# Interface swaps in a minibinder against a DNA-binding response regulator

The target is a DNA-binding response regulator from Hyphomicrobiales.

Target sequence: MRILLLEDEPLIALEVEDLCRENGVQEVVTHSVFDEAEAAIAGQFDIAVVDLILRGKSALPLADRLKSAQIPIVFTTGGDAESQLAERFPDAPLVKKPYTGMELIDAIRSVRDRSGSI

Starting binder: PRRSKLDRVLRIIKEEARDDNPKLGERIDMFLELRARRREARRRGDDEEAEEVDRIMQAVFFIVVEGVREYLQRRRRRNDDDDDDDEEQ

Predicted complex (target, then binder):
């Protein structure tokens, strides 16, 4: 399983990478810059974990691209964006900061199970 | 077990902030101790303890993240004041 992580806080990105490896993820590719993240979408990912705000910009255009590519999404947020997300991305879990590591891993597992295989 | 990149980065930040912000160093130490405790619990197969530690880590980690961000922003303003003369040649 390859995960695309869109997170601009370096410490959070490093913790998420460690959590994913500890839970059986083979590779996490992290991008913190909008243009680099957009280019990476072609790289064939099984799941994307997307911070709603990436370096001061909304990540929703990237999420639209991920949805078009049929890549399941887990959103993370430090703010109040739930109502907009529910209408545009009804199948994507939203994990609010501060979250536990298990909250994030459970959200990743939930979208993998829907999209992956069974 | 090998030290993670996160643990290494946090130890560097703690050392750099030792004189300026010792409270940040204490919070980093608490977080690193909790990470080690979670790792040990997982090694033993004690998923209940690992999950309990994970819940304790929730607030500590995000306090550390905020504290590091504030520290680096403050250090950056000091450096900008000292290094204002030229960043490109």
């Amino acid at each position: 399983m390859r995960i695309l992580l869109l997170e601009d806080e370096p410490l959070i990105a490093l913790e998420v990478e460690d959590l994913c490896r500890e839970n059986g993820v083979q590779e996490v590719v992290t991008h913190s810059v909008f243009d680099e993240a957009e280019a990476a979408i072609a790289g064939q990912f099984d799941i994307a974990v997307v911070d709603l705000i990436l370096r001061g910009k909304s990540a929703l255009p990237l999420a639209d691209r991920l949805k078009s590519a049929q890549i399941p999404i887990v959103f993370t947020t430090g703010g109040d964006a739930e109502s907009q997300l529910a209408e545009r991305f009804p199948d994507a879990p939203l994990v609010k900061k501060p979250y536990t590591g298990m909250e994030l891993i459970d959200a990743i597992r939930s979208v993998r199970d829907r999209s992956g295989s069974i | 077990p090998r030290r993670s990149k996160l643990d290494r980065v946090l130890r560097i930040i703690k050392e750099e902030a030792r004189d300026d912000n010792p409270k940040l160093g204490e919070r980093i130490d608490m977080f690193l101790e909790l990470r080690a405790r979670r790792r040990e619990a997982r090694r033993r197969g004690d998923d209940e303890e690992a999950e309990e530690v994970d819940r304790i880590m929730q607030a500590v980690f995000f306090i550390v993240v905020e504290g590091v961000r504030e520290y680096l922003q403050r250090r950056r303003r000091r450096n900008d004041d000292d290094d204002d003369d030229d960043e490109e040649q």

Every structure and binding outcome here comes from computation, not from experiment.

## S4D/F31M/F61Y/V65G

In the starting binder, our first parent, S4 hydrogen-bonds to target D18 and F31 grazes target E15. On binder helix 3, F61 and V65 cover target L11 and I12, also reaching E15 and E9 respectively.

Predicted affinity is far lower, and the variant cannot be placed reliably. Glycine probably strips packing and weakens the helix, while aspartate would face an acid, but the effects cannot be separated.

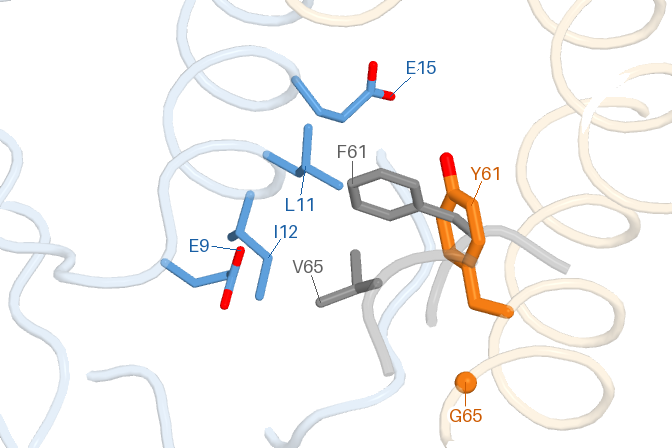
F61Y and V65G overlaid on the parent's pose near target E9, L11, I12 and E15, with old side chains gray, new ones orange and target residues blue. Throughout, dashed lines are the polar contacts of just the one model drawn; a bond that most other predictions lack is treated as absent in the text.

## F61Q/F62A/R69Y

All three swaps lie on helix 3, where F61 rests on target L11, I12 and E15, F62 meets target I12, K97 and P98, and R69 pairs with target E9.

Computed binding goes down sharply. Q61 only brushes target I12, binder V65 slips off it, and neither A62 nor Y69 holds a contact. Losing both rings and a salt bridge likely leaves the helix little grip.

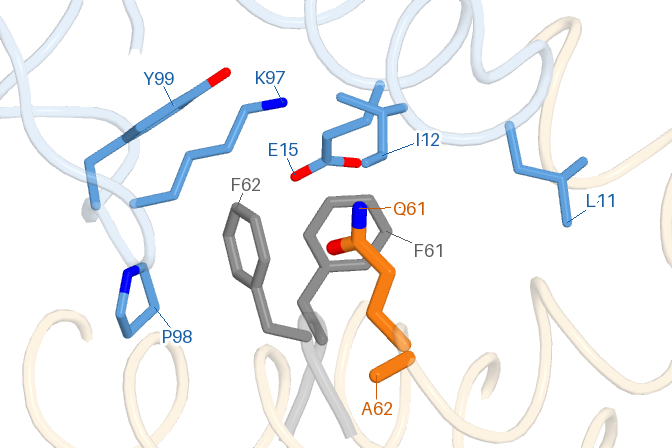
F61Q and F62A with target L11, I12, E15 and K97 to Y99.

## D54Q

Binder D54, on helix 3, sits against target T100 and G101 and hydrogen-bonds to the backbone of G101 and M102.

With this single swap, predicted affinity is lower. Q54 merely skims target T100 and G101, and binder F62 loses target K97. The target's G101 and M102 begin a helix, whose exposed amides probably suit a short, charged carboxylate better than a longer, neutral side chain.

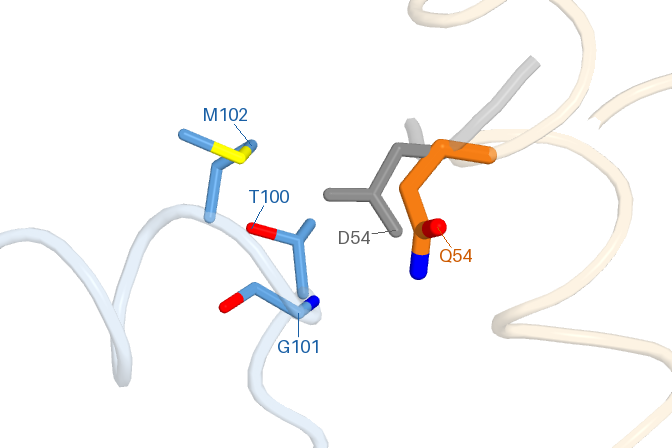
D54Q beside target T100, G101 and M102.

## L6R/F62Y/V65I

On binder helix 1, L6 nestles among target L11, L14 and E15. F62 spans target I12, K97 and P98, and V65 touches target E9, L11 and I12.

The variant's computed binding goes far down, leaving no dependable bound arrangement to inspect. A charge among the target's leucines could be costly, as could extra bulk on helix 3.

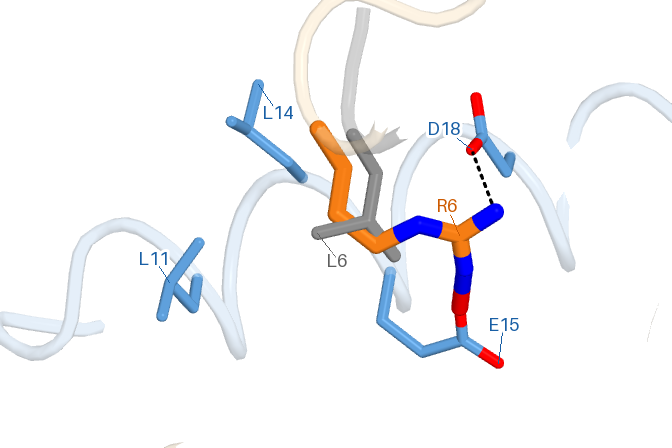
L6R with target L11, L14, E15 and D18.

## K5R/L6Q/D54P/F62N

Binder K5 and L6 both lean on target L14, D54 holds the target backbone at G101 and M102, and F62 covers target I12, K97 and P98.

Predicted affinity is much lower, and the placement is too uncertain to read contacts. Plausibly, two polar replacements weaken the hydrophobic face while proline removes the aspartate's hydrogen bonds.

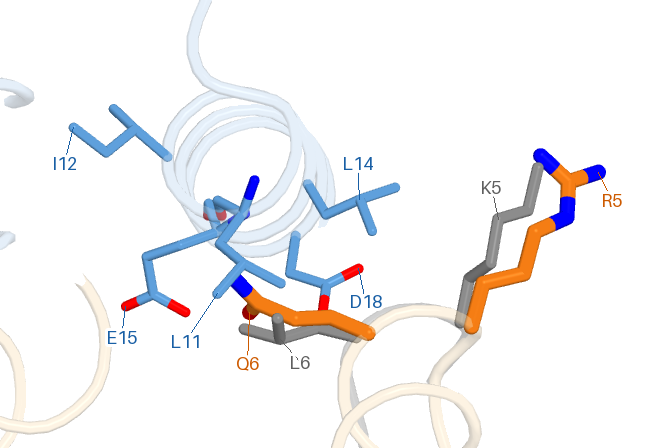
L6Q and K5R superposed on the parent's pose, with target L11, I12, L14, E15 and D18.

## L6F/R38F/R55K

In the parent, L6 contacts target L11, L14 and E15, R38 on helix 2 bridges to target E15, and R55 on helix 3 just reaches target T100.

Computed binding goes down. F6 keeps the leucine's partners and K55 settles against target T100, but F38 finds no lasting contact. Binder R35 loses target E15, and R39 replaces R42 in pairing with target E22. The disturbed charge network may contribute, as may the larger ring at position 6.

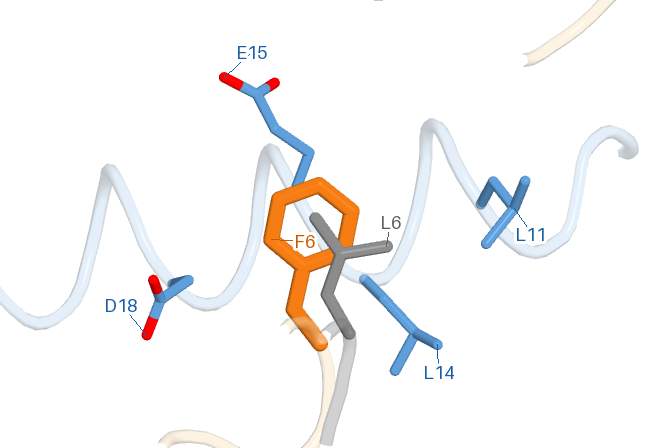
L6F among target L11, L14, E15 and D18.

## F31N/R35H/V65Y

On helix 2, F31 lightly touches target E15, while R35 forms salt bridges with both E15 and D18. Binder V65 lies against target E9, L11 and I12.

Here predicted affinity is far lower. N31 disengages, H35 keeps only a hydrogen bond to target E15, and Y65 retains the valine's partners while hydrogen-bonding to target E9. Binder R38 gains target E22, but binder D7 comes close to target D18. Lost charge pairing and acid repulsion may outweigh the gains.

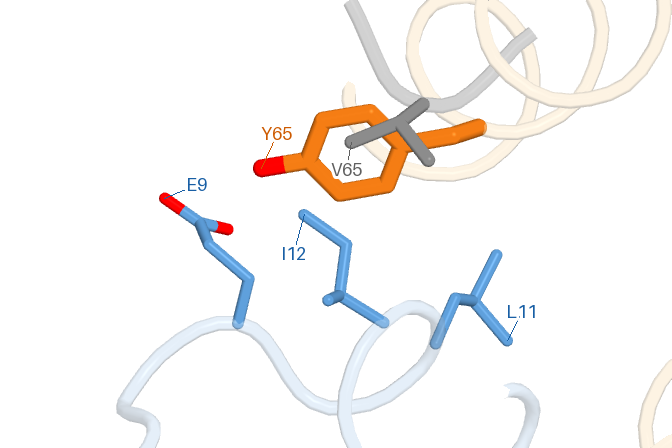
V65Y with target E9, L11 and I12.

## Q58M

Binder Q58, on helix 3, lies along the target loop from P98 to T100 and hydrogen-bonds to the P98 backbone.

Computed binding goes up greatly, and this variant becomes the parent. M58 gives up that bond and fits against target E15, Y99 and T100, while binder R38 adds a salt bridge to target E22. A flexible, nonpolar side chain probably fills the space between target helix and loop without the cost of burying an amide.

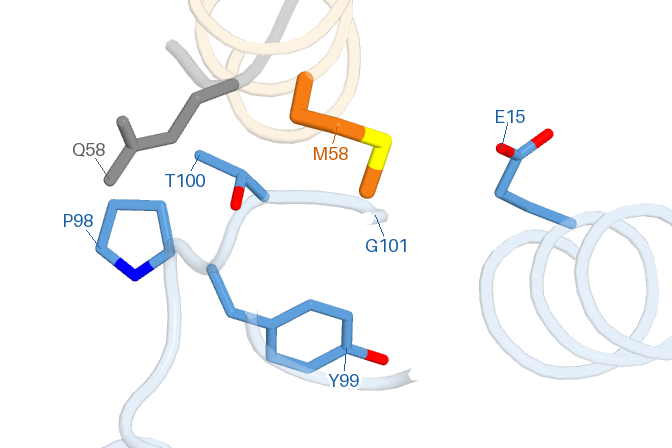
Q58M with target E15 and P98 to G101.

## S4T/E51R/R55P/E88L

S4, in the binder's opening loop, hydrogen-bonds to target D18. On helix 3, E51 rests on target M102 and R55 on target T100, while E88 on helix 4 has no stable partner.

Predicted affinity is higher, so all four swaps pass into the parent. T4 keeps the hydrogen bond and adds packing against target D18. R51 and P55 only graze the old partners, and L88 remains unengaged. Threonine's methyl group is a possible explanation, though no variant isolates it.

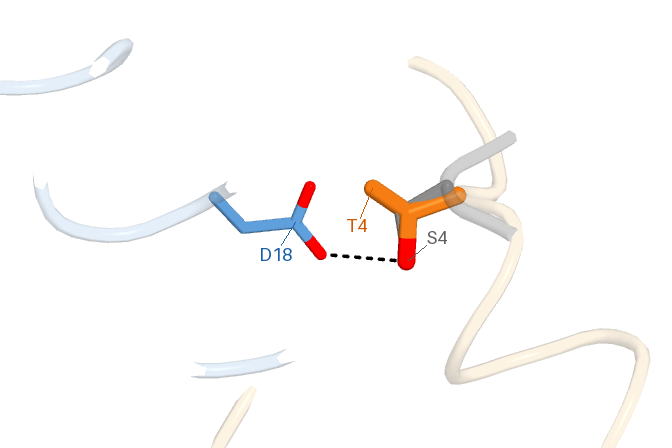
S4T next to target D18.

## F31M/R42H/D54P/R69E

The parent's F31 skims target E15, its R42 and R69 pair with target E22 and E9 respectively, and its D54 caps the target helix at G101 and M102.

Computed binding goes down steeply. M31 still skims, H42 touches target E22 without a salt bridge, P54 loses contact, and E69 puts an acid beside target E9. New contacts from binder R38 to target L19 and binder R51 to target D106 apparently cannot offset the lost bonds and repulsion.

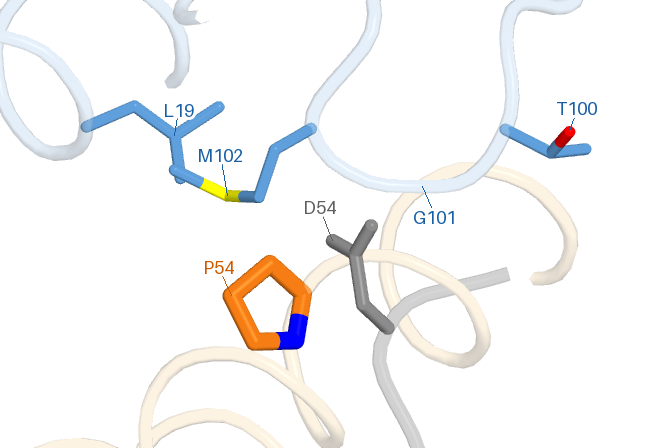
D54P with target L19, T100, G101 and M102.

## V9T/R38H/P55R/F62W

Binder V9 brushes target L11 and L14, and P55 brushes target T100. R38 bridges target E15 and E22, and F62 sits on target I12 and K97 to Y99.

Predicted affinity is essentially unchanged, and the parent stays. W62 keeps those partners and hydrogen-bonds to the target's Y99 backbone, while binder R42 bonds to the target's E22 backbone. T9 and R55 remain marginal, H38 lets go, and binder M58 and V65 lose target Y99 and L11 respectively. Gains and losses may cancel.

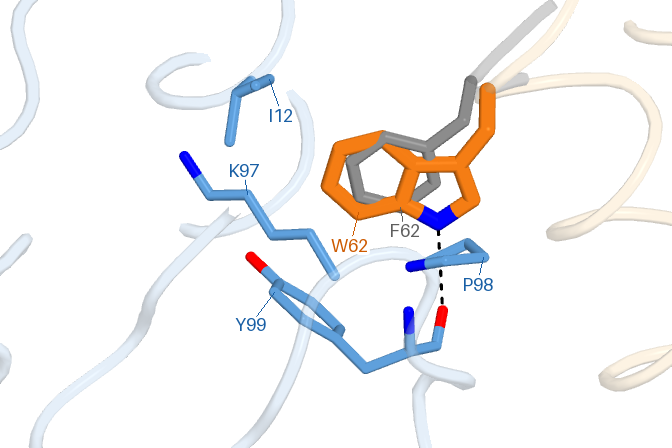
F62W with target I12, K97, P98 and Y99.

## T4F/L6V/D54T

Binder T4 engages target D18, L6 fits against target L11, L14 and E15, and D54 bonds to the target backbone at G101 and M102.

The result is much lower predicted affinity. F4 has no consistent contact, V6 and binder R38 both lose target E15, and T54 scarcely reaches target T100. Given D54Q, the missing aspartate likely explains part of the drop.

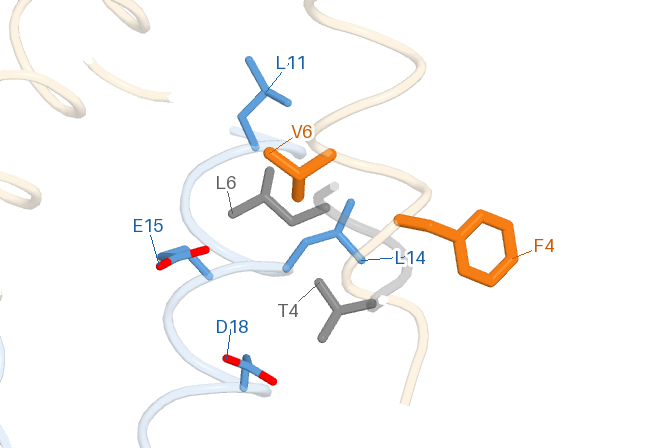
L6V and T4F with target L11, L14, E15 and D18.

## K5F/L6H/F61Y

Between them, binder K5, L6 and F61 cover target L11, I12, L14 and E15.

Computed binding goes down. F5 stays on target L14, H6 trades target L11 for a hydrogen bond to D18, and Y61 trades target I12 for one to the L11 backbone. Helix 2 gains contacts with target E15 and E22, but binder R38 loses its E15 bridge and T4 its packing on target D18. The new polar bonds seem a poor exchange for hydrophobic cover.

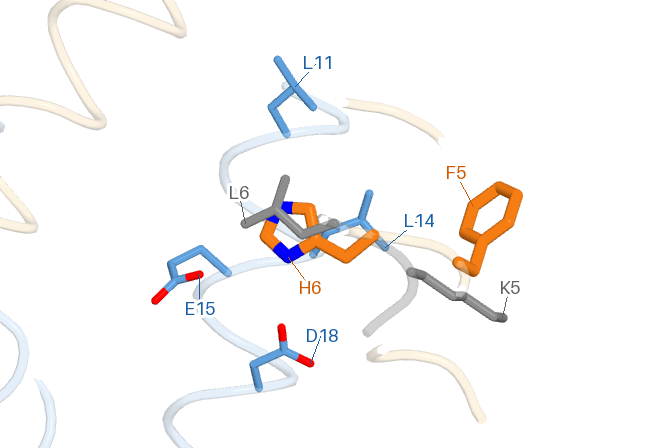
L6H and K5F with target L11, L14, E15 and D18.

## D29Q/R35K/R38H

These swaps all fall on helix 2. D29 has no regular target partner, R35 pairs with target E15 and D18, and R38 with target E15 and E22.

Predicted affinity is higher, making this the new parent. K35 preserves both salt bridges, Q29 and H38 make no lasting contact, and binder R42 exchanges its bridge with target E22 for a backbone hydrogen bond. The contacts do not explain the gain, but they suggest that R38's bridges are dispensable.

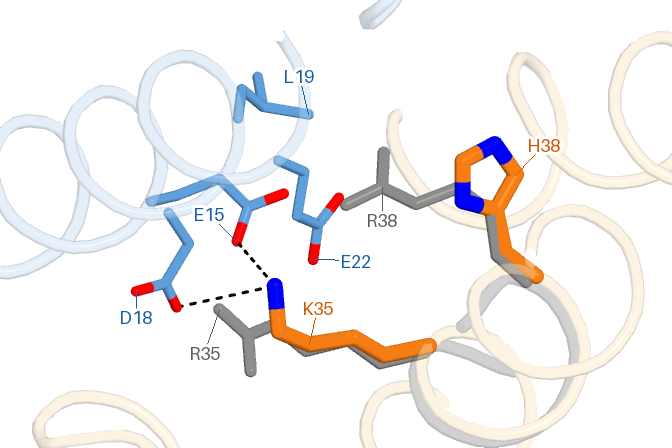
R35K and R38H with target E15, D18, L19 and E22.

## L6E/R42H/F61I/R69A

Binder L6 and F61 share target L11 and E15. R42 hydrogen-bonds to target N23 and the E22 backbone, and R69 pairs with target E9.

Computed binding goes down by a wide margin. E6 lies against target P10, L11 and L14, I61 retains only target I12, H42 merely rests on target E22, and A69 disengages. The binder's R2 and R3 take over target L14 and D18 from K5 and T4. An acid beside the target's leucines may be displacing helix 1, while helix 3 loses packing and charge pairing.

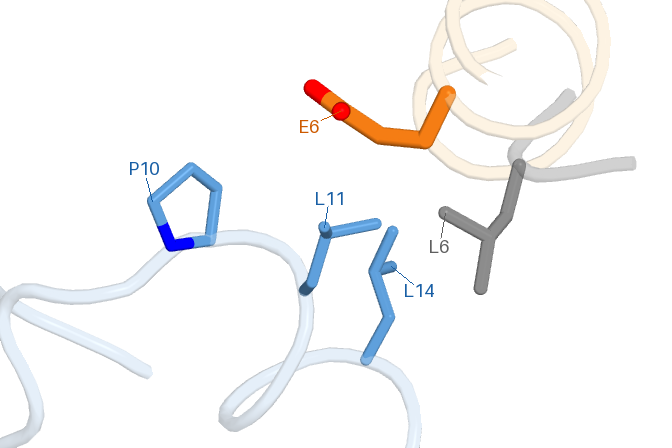
L6E with target P10, L11 and L14, the parent overlaid on the variant's pose.

## R44Q

Binder R44, on helix 2, has no persistent contact with the target.

Predicted affinity stays about level, and the swap is not kept. Q44 is equally unengaged, which is probably why it matters so little.

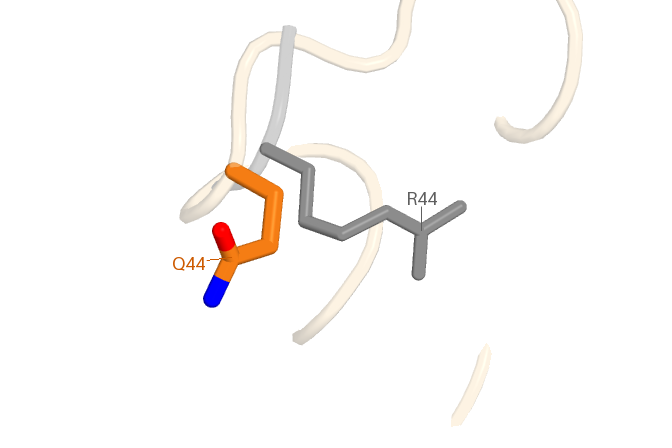
R44Q, with no target residue near enough to draw.

## What the target wants

The best design overall is the D29Q/R35K/R38H variant, which inherits Q58M and S4T/E51R/R55P/E88L. Its predicted affinity is far higher than the starting binder's, and its interface is modelled with confidence.

Final binder: PRRTKLDRVLRIIKEEARDDNPKLGERIQMFLELKARHREARRRGDDEEAREVDPIMMAVFFIVVEGVREYLQRRRRRNDDDDDDDELQ

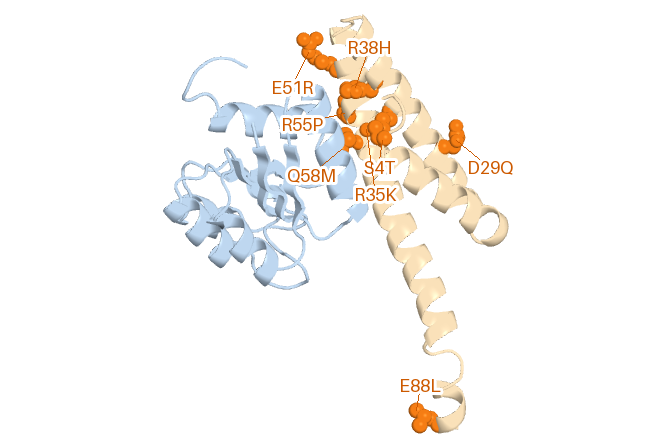
The final complex, with the target pale blue, the binder pale orange and side chains that differ from the start as orange spheres.

The predictions favor nonpolar cover over target L11, I12, L14 and the K97 to T100 loop, supplied by binder L6, L10, M58, F61, F62, V65 and V68. Methionine at 58 is the one gain traced to a single swap. Every variant replacing L6, F61 or V65 has lower predicted affinity, though always with other swaps present. Position 62 appears to need a large hydrophobic ring, with tryptophan tolerated in one combination.

Around that core, the best-supported polar choice is binder D54, facing the target backbone at G101 and M102. The models also favor serine or threonine at 4 for target D18, lysine or arginine at 35 for target E15 and D18, and arginine at 42 and 69 for target E22 and E9, though these rest on combined swaps. Binder positions 38 and 44 can do without arginine.

The predictions argue against replacing D54, putting polar or much smaller side chains into the core, and setting acids opposite the target's acids. They give little reason to trade hydrophobic packing for an extra hydrogen bond.